The target is an LCCL domain-containing protein from the rotifer *Rotaria*; the chain used may be only one domain of it. The binder was a nanobody of 122 residues. The site is a set of loops crowded with aromatic side chains and carrying very little charge. That poses a chemical problem: broad, greasy rings reward close packing, but packing alone is not very selective, so a binder also has to satisfy the few polar and charged groups among them. The structures and the effects on binding reported here were all computed by a prediction model; none was measured in a laboratory.

Target sequence: MIKYSFLATTSAVAAPSNMVGYRGNIGQSYIFLVTGSVSGAIWGTNIYTDDSNLGAAAVHAGVIQNNQAGLITVTMLAAQSSYTSTTRYGITSFSYGFWWGSYSITSATG

Starting nanobody: QVQLVESGGGLVQAGGSLRLSCAASGSISSFLNTGWYRQAPGKQRELVAVINNGGDTYYADSVEGRSTISSDNAKNTVYLQLSSLKPEDTAVYYCNASRYDPGDPGRRVAYWGQGTQVTVSS

Residues are numbered sequentially along each chain, not by an antibody scheme. On the target, the rings were W43, F94, Y96, F98, W99 and W100, and D51 was the only charged residue of the site. In the starting model, the binder's L32 and N33 (CDR1), V50, N52, D56 and Y58 (CDR2) and the framework residue L47 lay against F98, W99 and W100. The side chain of framework Y37 hydrogen-bonded to the backbone of F98. From CDR3, S98 met Y96, Y100 hydrogen-bonded to D51, R107 sat on F94, and R108 reached into the pocket formed by W43, T49, D51, Y96 and W99.

The first mutant carried R108→K, in CDR3. The modelled interface improved, and this became the running best. R108 had packed on the target's W43, T49, Y96 and W99, with a hydrogen bond to T49 and a salt bridge to D51. K108 kept both polar links and nearly all the packing, and added contact with D51. Lysine is slimmer than arginine and has the same charge, so it may simply fit better among the rings.

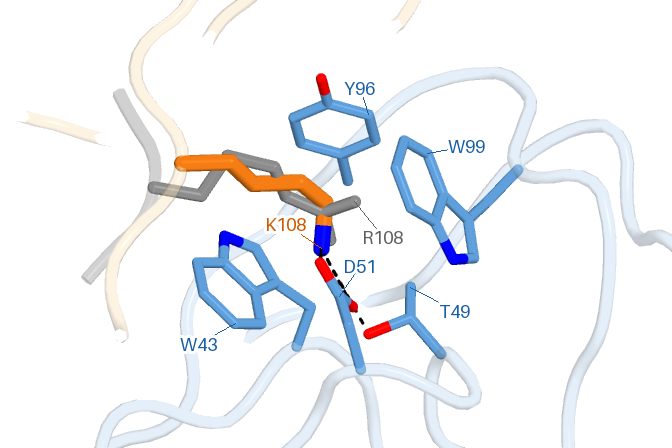
R108→K in close-up, with the old side chain in gray, the new one in orange and the target's W43, T49, D51, Y96 and W99 in blue. Throughout, dashed lines are the polar contacts of just the one model drawn; a bond that most other predictions lack is treated as absent in the text.

The second mutant joined K108→R/V109→I, restoring the arginine and enlarging its CDR3 neighbor. Predicted affinity was lower than for the running best, which stayed in place. K108 had held T49 and D51 on the target, while V109 had made no steady contact there. The model gave no trustworthy placement for the new pair, so the contacts could not show which mutation did the harm.

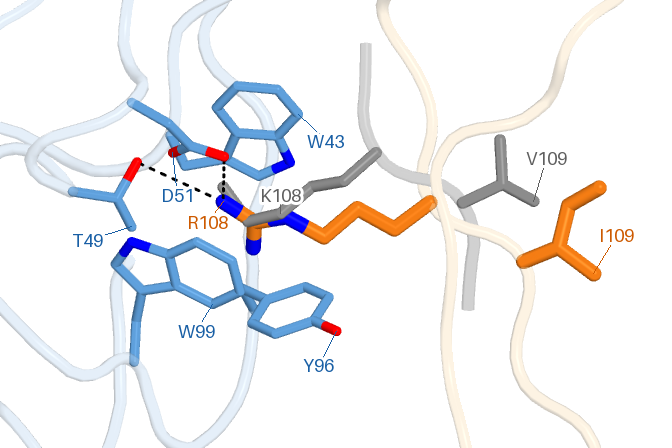
K108→R/V109→I in close-up, with the target's W43, T49, D51, Y96 and W99.

Next came R107→F/K108→Y, which put two aromatic residues side by side in CDR3. The modelled interaction became much weaker, and the mutant was dropped. In the running best, R107 had rested on the target's A41 and F94, and K108 had paired with D51. The binding pose of the mutant was too uncertain to read. The pair removed two positive charges near the target's acid, a plausible cause, but the mutations could not be separated here.

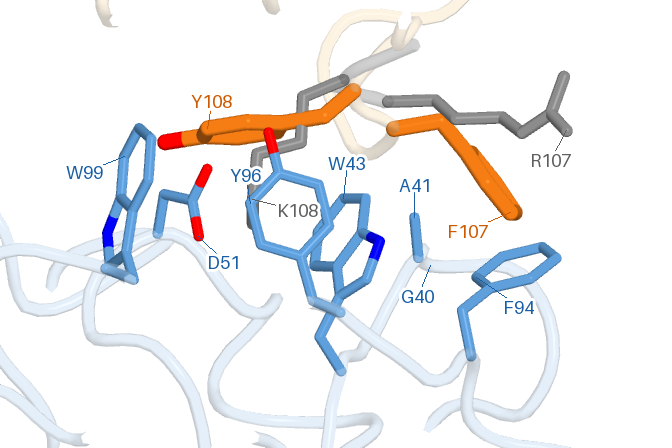
R107→F/K108→Y laid onto the earlier design's pose, with the target's G40, A41, W43, D51, F94, Y96 and W99.

The following mutant was S98→D, at the start of CDR3. It was predicted to improve binding by a wide margin and became the running best. S98 had hydrogen-bonded to the target's Y96; D98 kept that bond and also packed on the ring. A charged group can form a stronger hydrogen bond than a neutral one, which may be part of the reason, though so small a change in contacts hardly accounts for so large a gain.

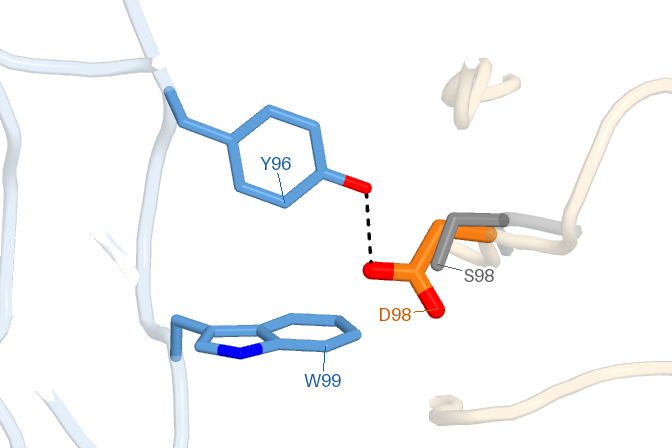
S98→D in close-up, with the target's Y96 and W99.

D56→V/K108→L then replaced a charged residue in CDR2 and another in CDR3 with greasy ones. The modelled interface deteriorated badly, and the running best stood. V56 still packed on the target's W100, as D56 had. L108 still lay on W43, Y96 and W99, but the hydrogen bond to T49 and the salt bridge to D51 were gone, and R107 lost its packing on F94. The missing charge at 108 was the likelier cause, though the pair left that unproven.

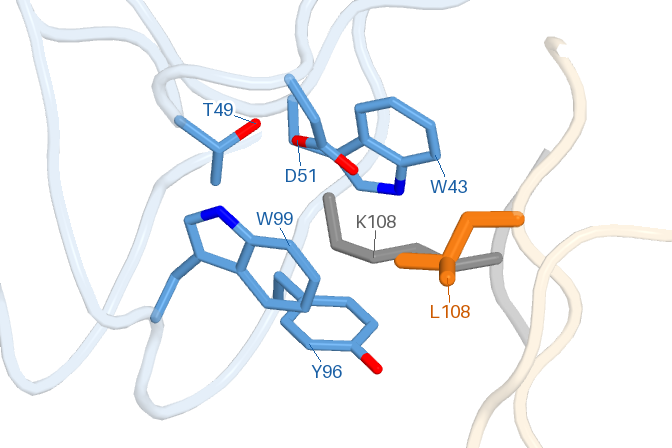
K108→L in close-up, with the target's W43, T49, D51, Y96 and W99.

K108→R was then tried by itself. It was predicted to impair binding, so lysine stayed. R108 kept the salt bridge to the target's D51 and the packing on W43, Y96 and W99, but lost the hydrogen bond to T49. This agreed with the first mutant, seen in reverse: positive charge alone did not make the two residues equal, and the bulkier arginine head probably fitted this pocket less well.

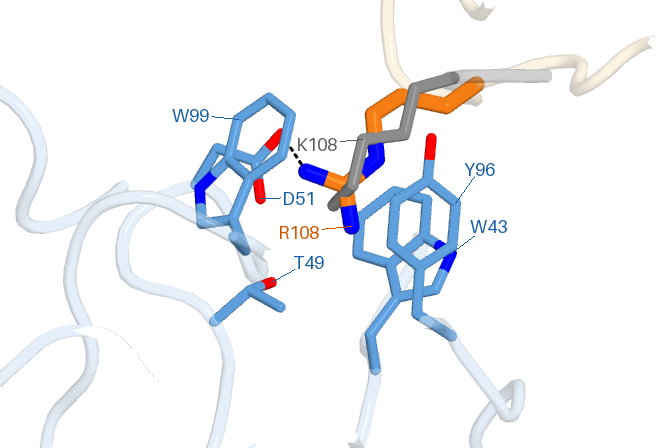
K108→R in close-up, with the target's W43, T49, D51, Y96 and W99.

N33→V/D56→T changed CDR1 and CDR2 together, both near the target's W100. Predicted affinity was lower, and the running best was kept. N33 had packed on W100 and hydrogen-bonded to it; V33 packed on W99 and W100 but could not replace that bond with its side chain. T56 made only slight contact with W100, and the binder's Y58 lost its packing there. The backbone of L32 gained a hydrogen bond to W100, evidently not enough to compensate. The blame could not be divided between the two mutations.

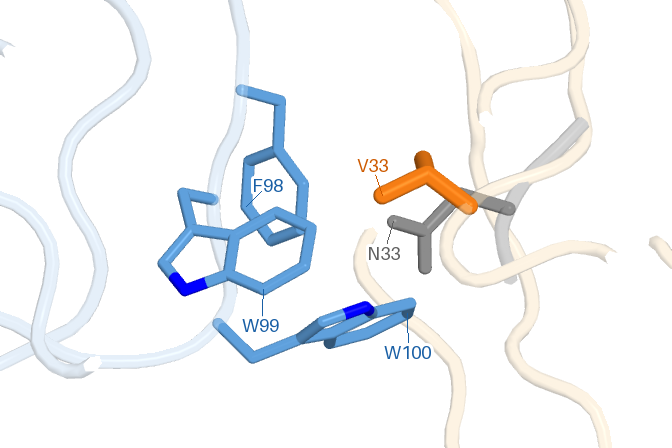
N33→V in close-up, with the target's F98, W99 and W100.

K108→V placed a short, branched, uncharged side chain in the aromatic pocket. The modelled interaction was far weaker than in the running best, which was retained. The lysine had joined T49 and D51 while packing on W43, Y96 and W99; for the valine, the model offered no dependable pose. Valine can neither pair with the target's acid nor hydrogen-bond through its side chain, which fits the large loss.

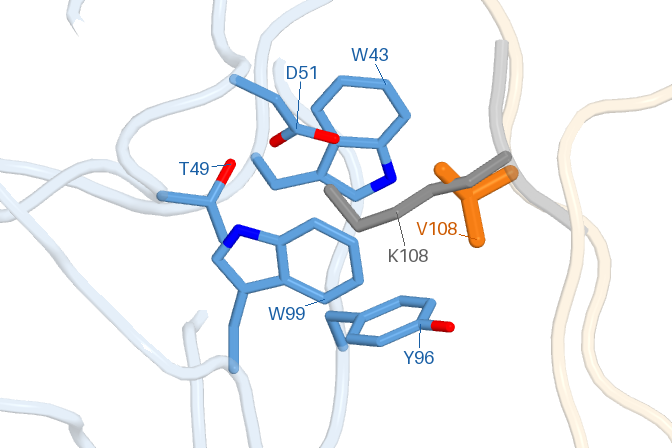
K108→V in close-up, with the target's W43, T49, D51, Y96 and W99.

D98→A cut the CDR3 aspartate back to a methyl group. Binding was predicted to be poorer, and D98 stayed. The aspartate had hydrogen-bonded to the target's Y96 and packed on it; A98 only grazed that ring. Alanine has no polar group in its side chain, so the loss of the hydrogen bond is the simplest explanation.

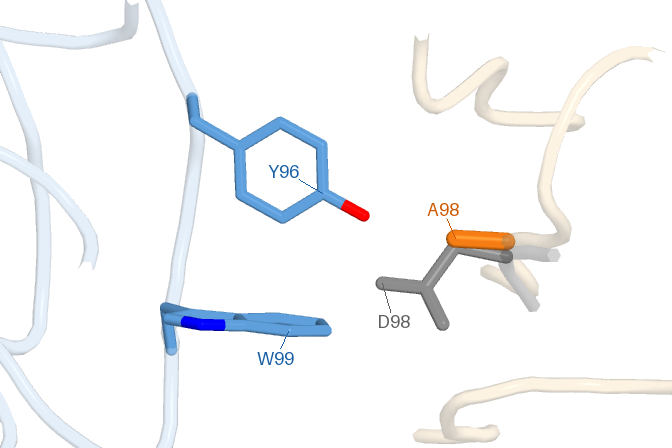
D98→A in close-up, with the target's Y96 and W99.

Y100→K/R107→V altered two more CDR3 positions. Predicted affinity was essentially unchanged, and the mutant was not carried forward. Y100 had hydrogen-bonded to the target's D51, whereas K100 made no steady contact. R107 had packed on F94, whereas V107 only brushed A41 and W43. On contacts alone a loss would have been expected, so the contacts do not explain this result; one mutation may also have masked the other.

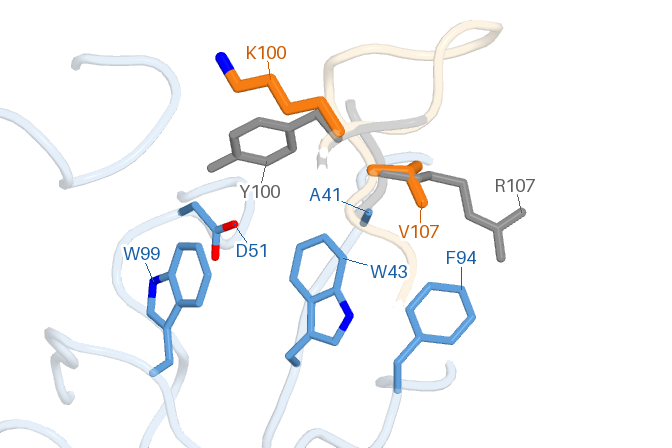
Y100→K/R107→V in close-up, with the target's A41, W43, D51, F94 and W99.

K108→Y was then tested without any change at 107. The modelled interface deteriorated severely, and the running best held. Again no reliable pose emerged, so the new contacts could not be described. The result did show that tyrosine at 108 was enough to cause a large predicted loss. An aromatic residue might seem at home among W43, Y96 and W99, but it brings no positive charge to D51.

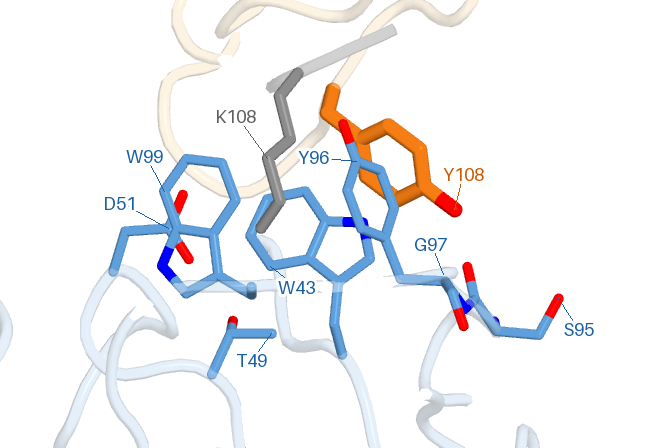
K108→Y laid onto the earlier design's pose, with the target's W43, T49, D51, S95, Y96, G97 and W99.

N52→S/R107→L shortened a CDR2 side chain and turned a charged CDR3 residue greasy. The mutant was predicted to bind better and became the running best. S52 still packed on the target's W100, as N52 had, and L107 still packed on F94, as R107 had. Leucine is a natural partner for a phenylalanine ring, which may have helped, but the contact partners were unchanged and the two mutations were never separated, so neither can take the credit.

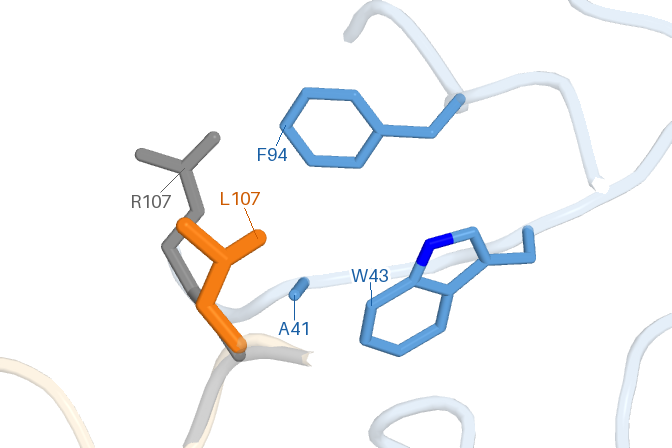
R107→L in close-up, with the target's A41, W43 and F94.

Y58→P removed an aromatic ring from CDR2. Predicted affinity fell, and tyrosine was kept. Both residues packed on the target's F98 and W100, but with proline in place the neighboring V50 lost its contact with W100. Proline offers a smaller surface than tyrosine's ring, which probably made for poorer packing against these two aromatics.

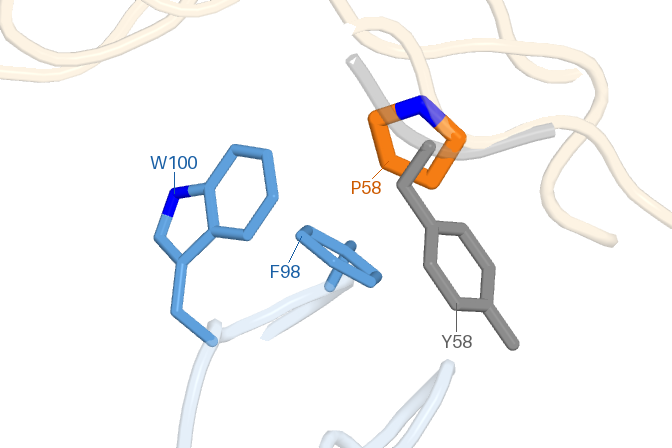
Y58→P in close-up, with the target's F98 and W100.

K108→M swapped the lysine for a long, flexible but uncharged side chain. The modelled interaction weakened greatly, and the running best stayed. M108 still packed on the target's W43, Y96 and W99, but its links to T49 and D51 were lost. Elsewhere, the binder's Y100 gained packing on D51, and L47 lost its contact with S81. With the greasy packing largely intact, the missing charge stands out as the likely cause.

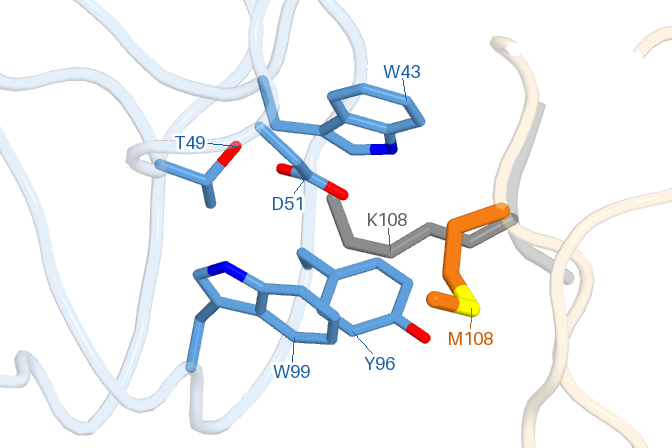
K108→M in close-up, with the target's W43, T49, D51, Y96 and W99.

D56→L exchanged an acid for a greasy residue at the CDR2 edge. The modelled interface was about as good as before, and the running best was left as it was. D56 had packed on the target's W100, and L56 did the same. Since D56 had no polar link to the target, its charge was probably of little use there.

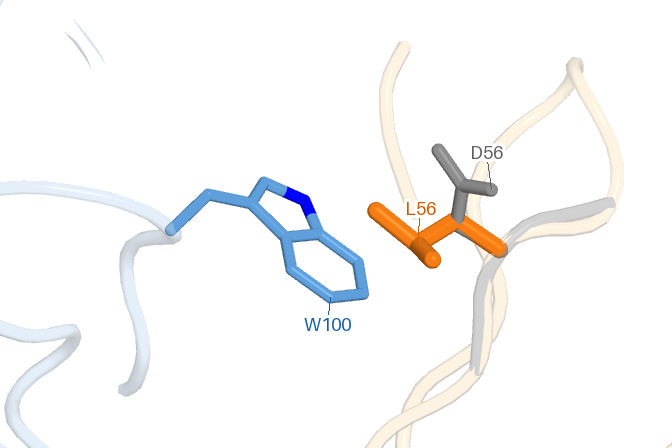
D56→L in close-up, with the target's W100.

Y100→D placed an acid in CDR3 at the position that had faced the target's own acid, D51. This was predicted to impair binding, and Y100 remained. The tyrosine's hydrogen bond to D51 disappeared and D100 made no steady contact, although the binder's L107 gained packing on W43. Two negative charges repel each other, a reasonable explanation for the loss.

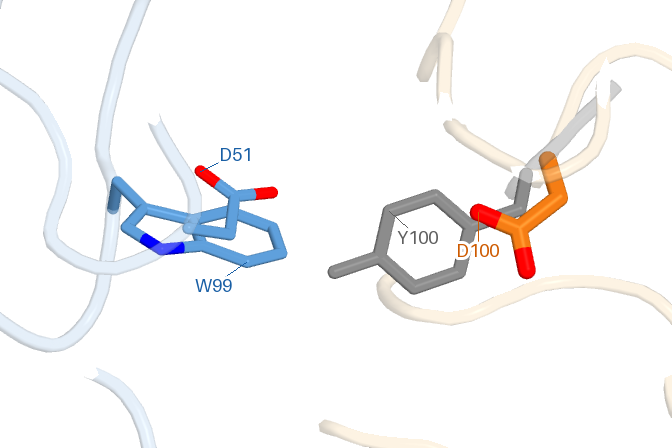
Y100→D in close-up, with the target's D51 and W99.

G106→N added a polar side chain to the CDR3 loop. Predicted affinity did not change appreciably, and the glycine was retained. Both residues made only glancing contact with the target's A41 and W43. The asparagine seems to have found no partner, in keeping with the flat result.

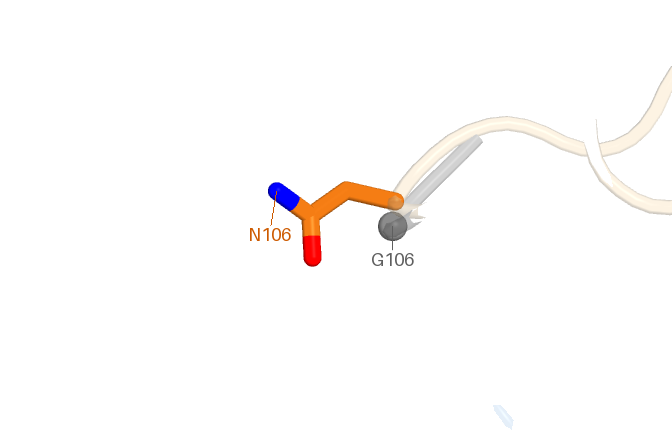
G106→N in close-up, with no target residue close enough to be drawn.

D98→Q kept a polar side chain at 98 but made it longer and neutral. The modelled interaction was much weaker than in the running best, which was not replaced. Q98 still packed on the target's Y96, but the hydrogen bond was gone. The lost negative charge may matter, since serine and alanine had also done worse than aspartate here. Why glutamine fared worse than alanine is not clear from the contacts.

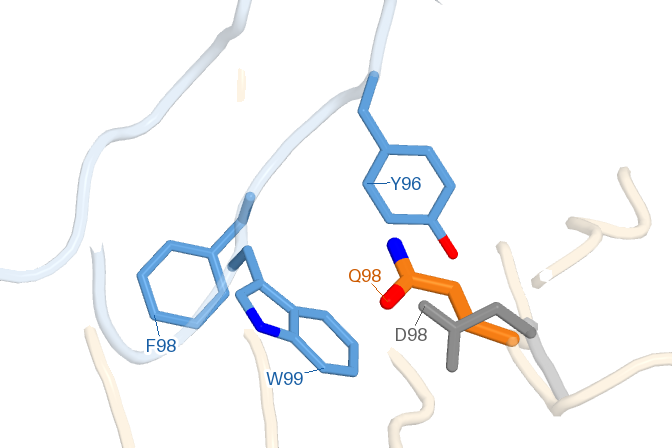
D98→Q in close-up, with the target's Y96, F98 and W99.

The overall best was therefore the N52→S/R107→L mutant, which also carried R108→K and S98→D from earlier. Its predicted binding was far better than that of the starting nanobody, and its modelled interface was a confident one.

Final nanobody: QVQLVESGGGLVQAGGSLRLSCAASGSISSFLNTGWYRQAPGKQRELVAVISNGGDTYYADSVEGRSTISSDNAKNTVYLQLSSLKPEDTAVYYCNADRYDPGDPGLKVAYWGQGTQVTVSS

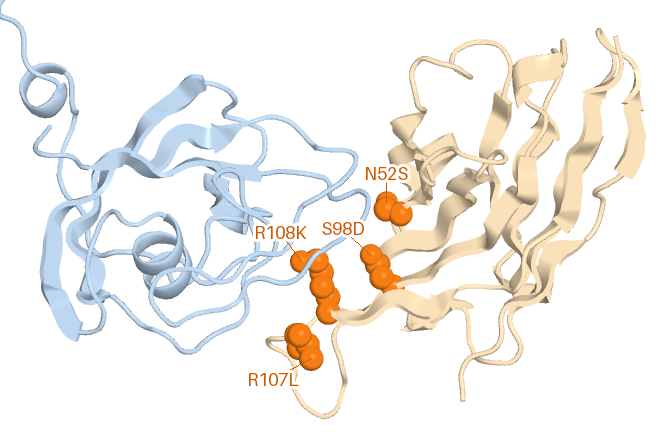
The whole final complex, with the target in pale blue, the binder in pale orange and the side chains that differ from the start shown as orange spheres.

Taken together, the predictions favor a binder that packs against the target's rings and places a few charges precisely. Position 108 carried the clearest lesson. It wants lysine, which can reach D51 and T49 while lying among W43, Y96 and W99. Arginine was a weaker substitute, and the uncharged valine, methionine and tyrosine each cost a great deal on their own; leucine did too, though alongside a change at 56. Position 98 wants aspartate against Y96. Serine, alanine and glutamine were all predicted to be worse, so a merely polar residue is not enough.

Around W100 and F98, the predictions favor keeping the broad ring of Y58 over proline. N33 is worth keeping for its hydrogen bond to W100, though its replacement was tested only together with a change at 56. Position 56 itself looks tolerant, since leucine did as well as aspartate. Serine at 52 and leucine at 107 belong to the best design, but their separate contributions are unknown. Phenylalanine at 107 also remains unjudged, because it was tried only beside the damaging K108→Y.

At position 100, an acid facing D51 should be avoided. Tyrosine is the safe choice, while lysine was tolerated in the one pair that included it. Position 106 seems to matter little. L32, Y37, L47 and V50 also touch the target's aromatic loops in the final model, but they were never varied, so how much each contributes is still an open question.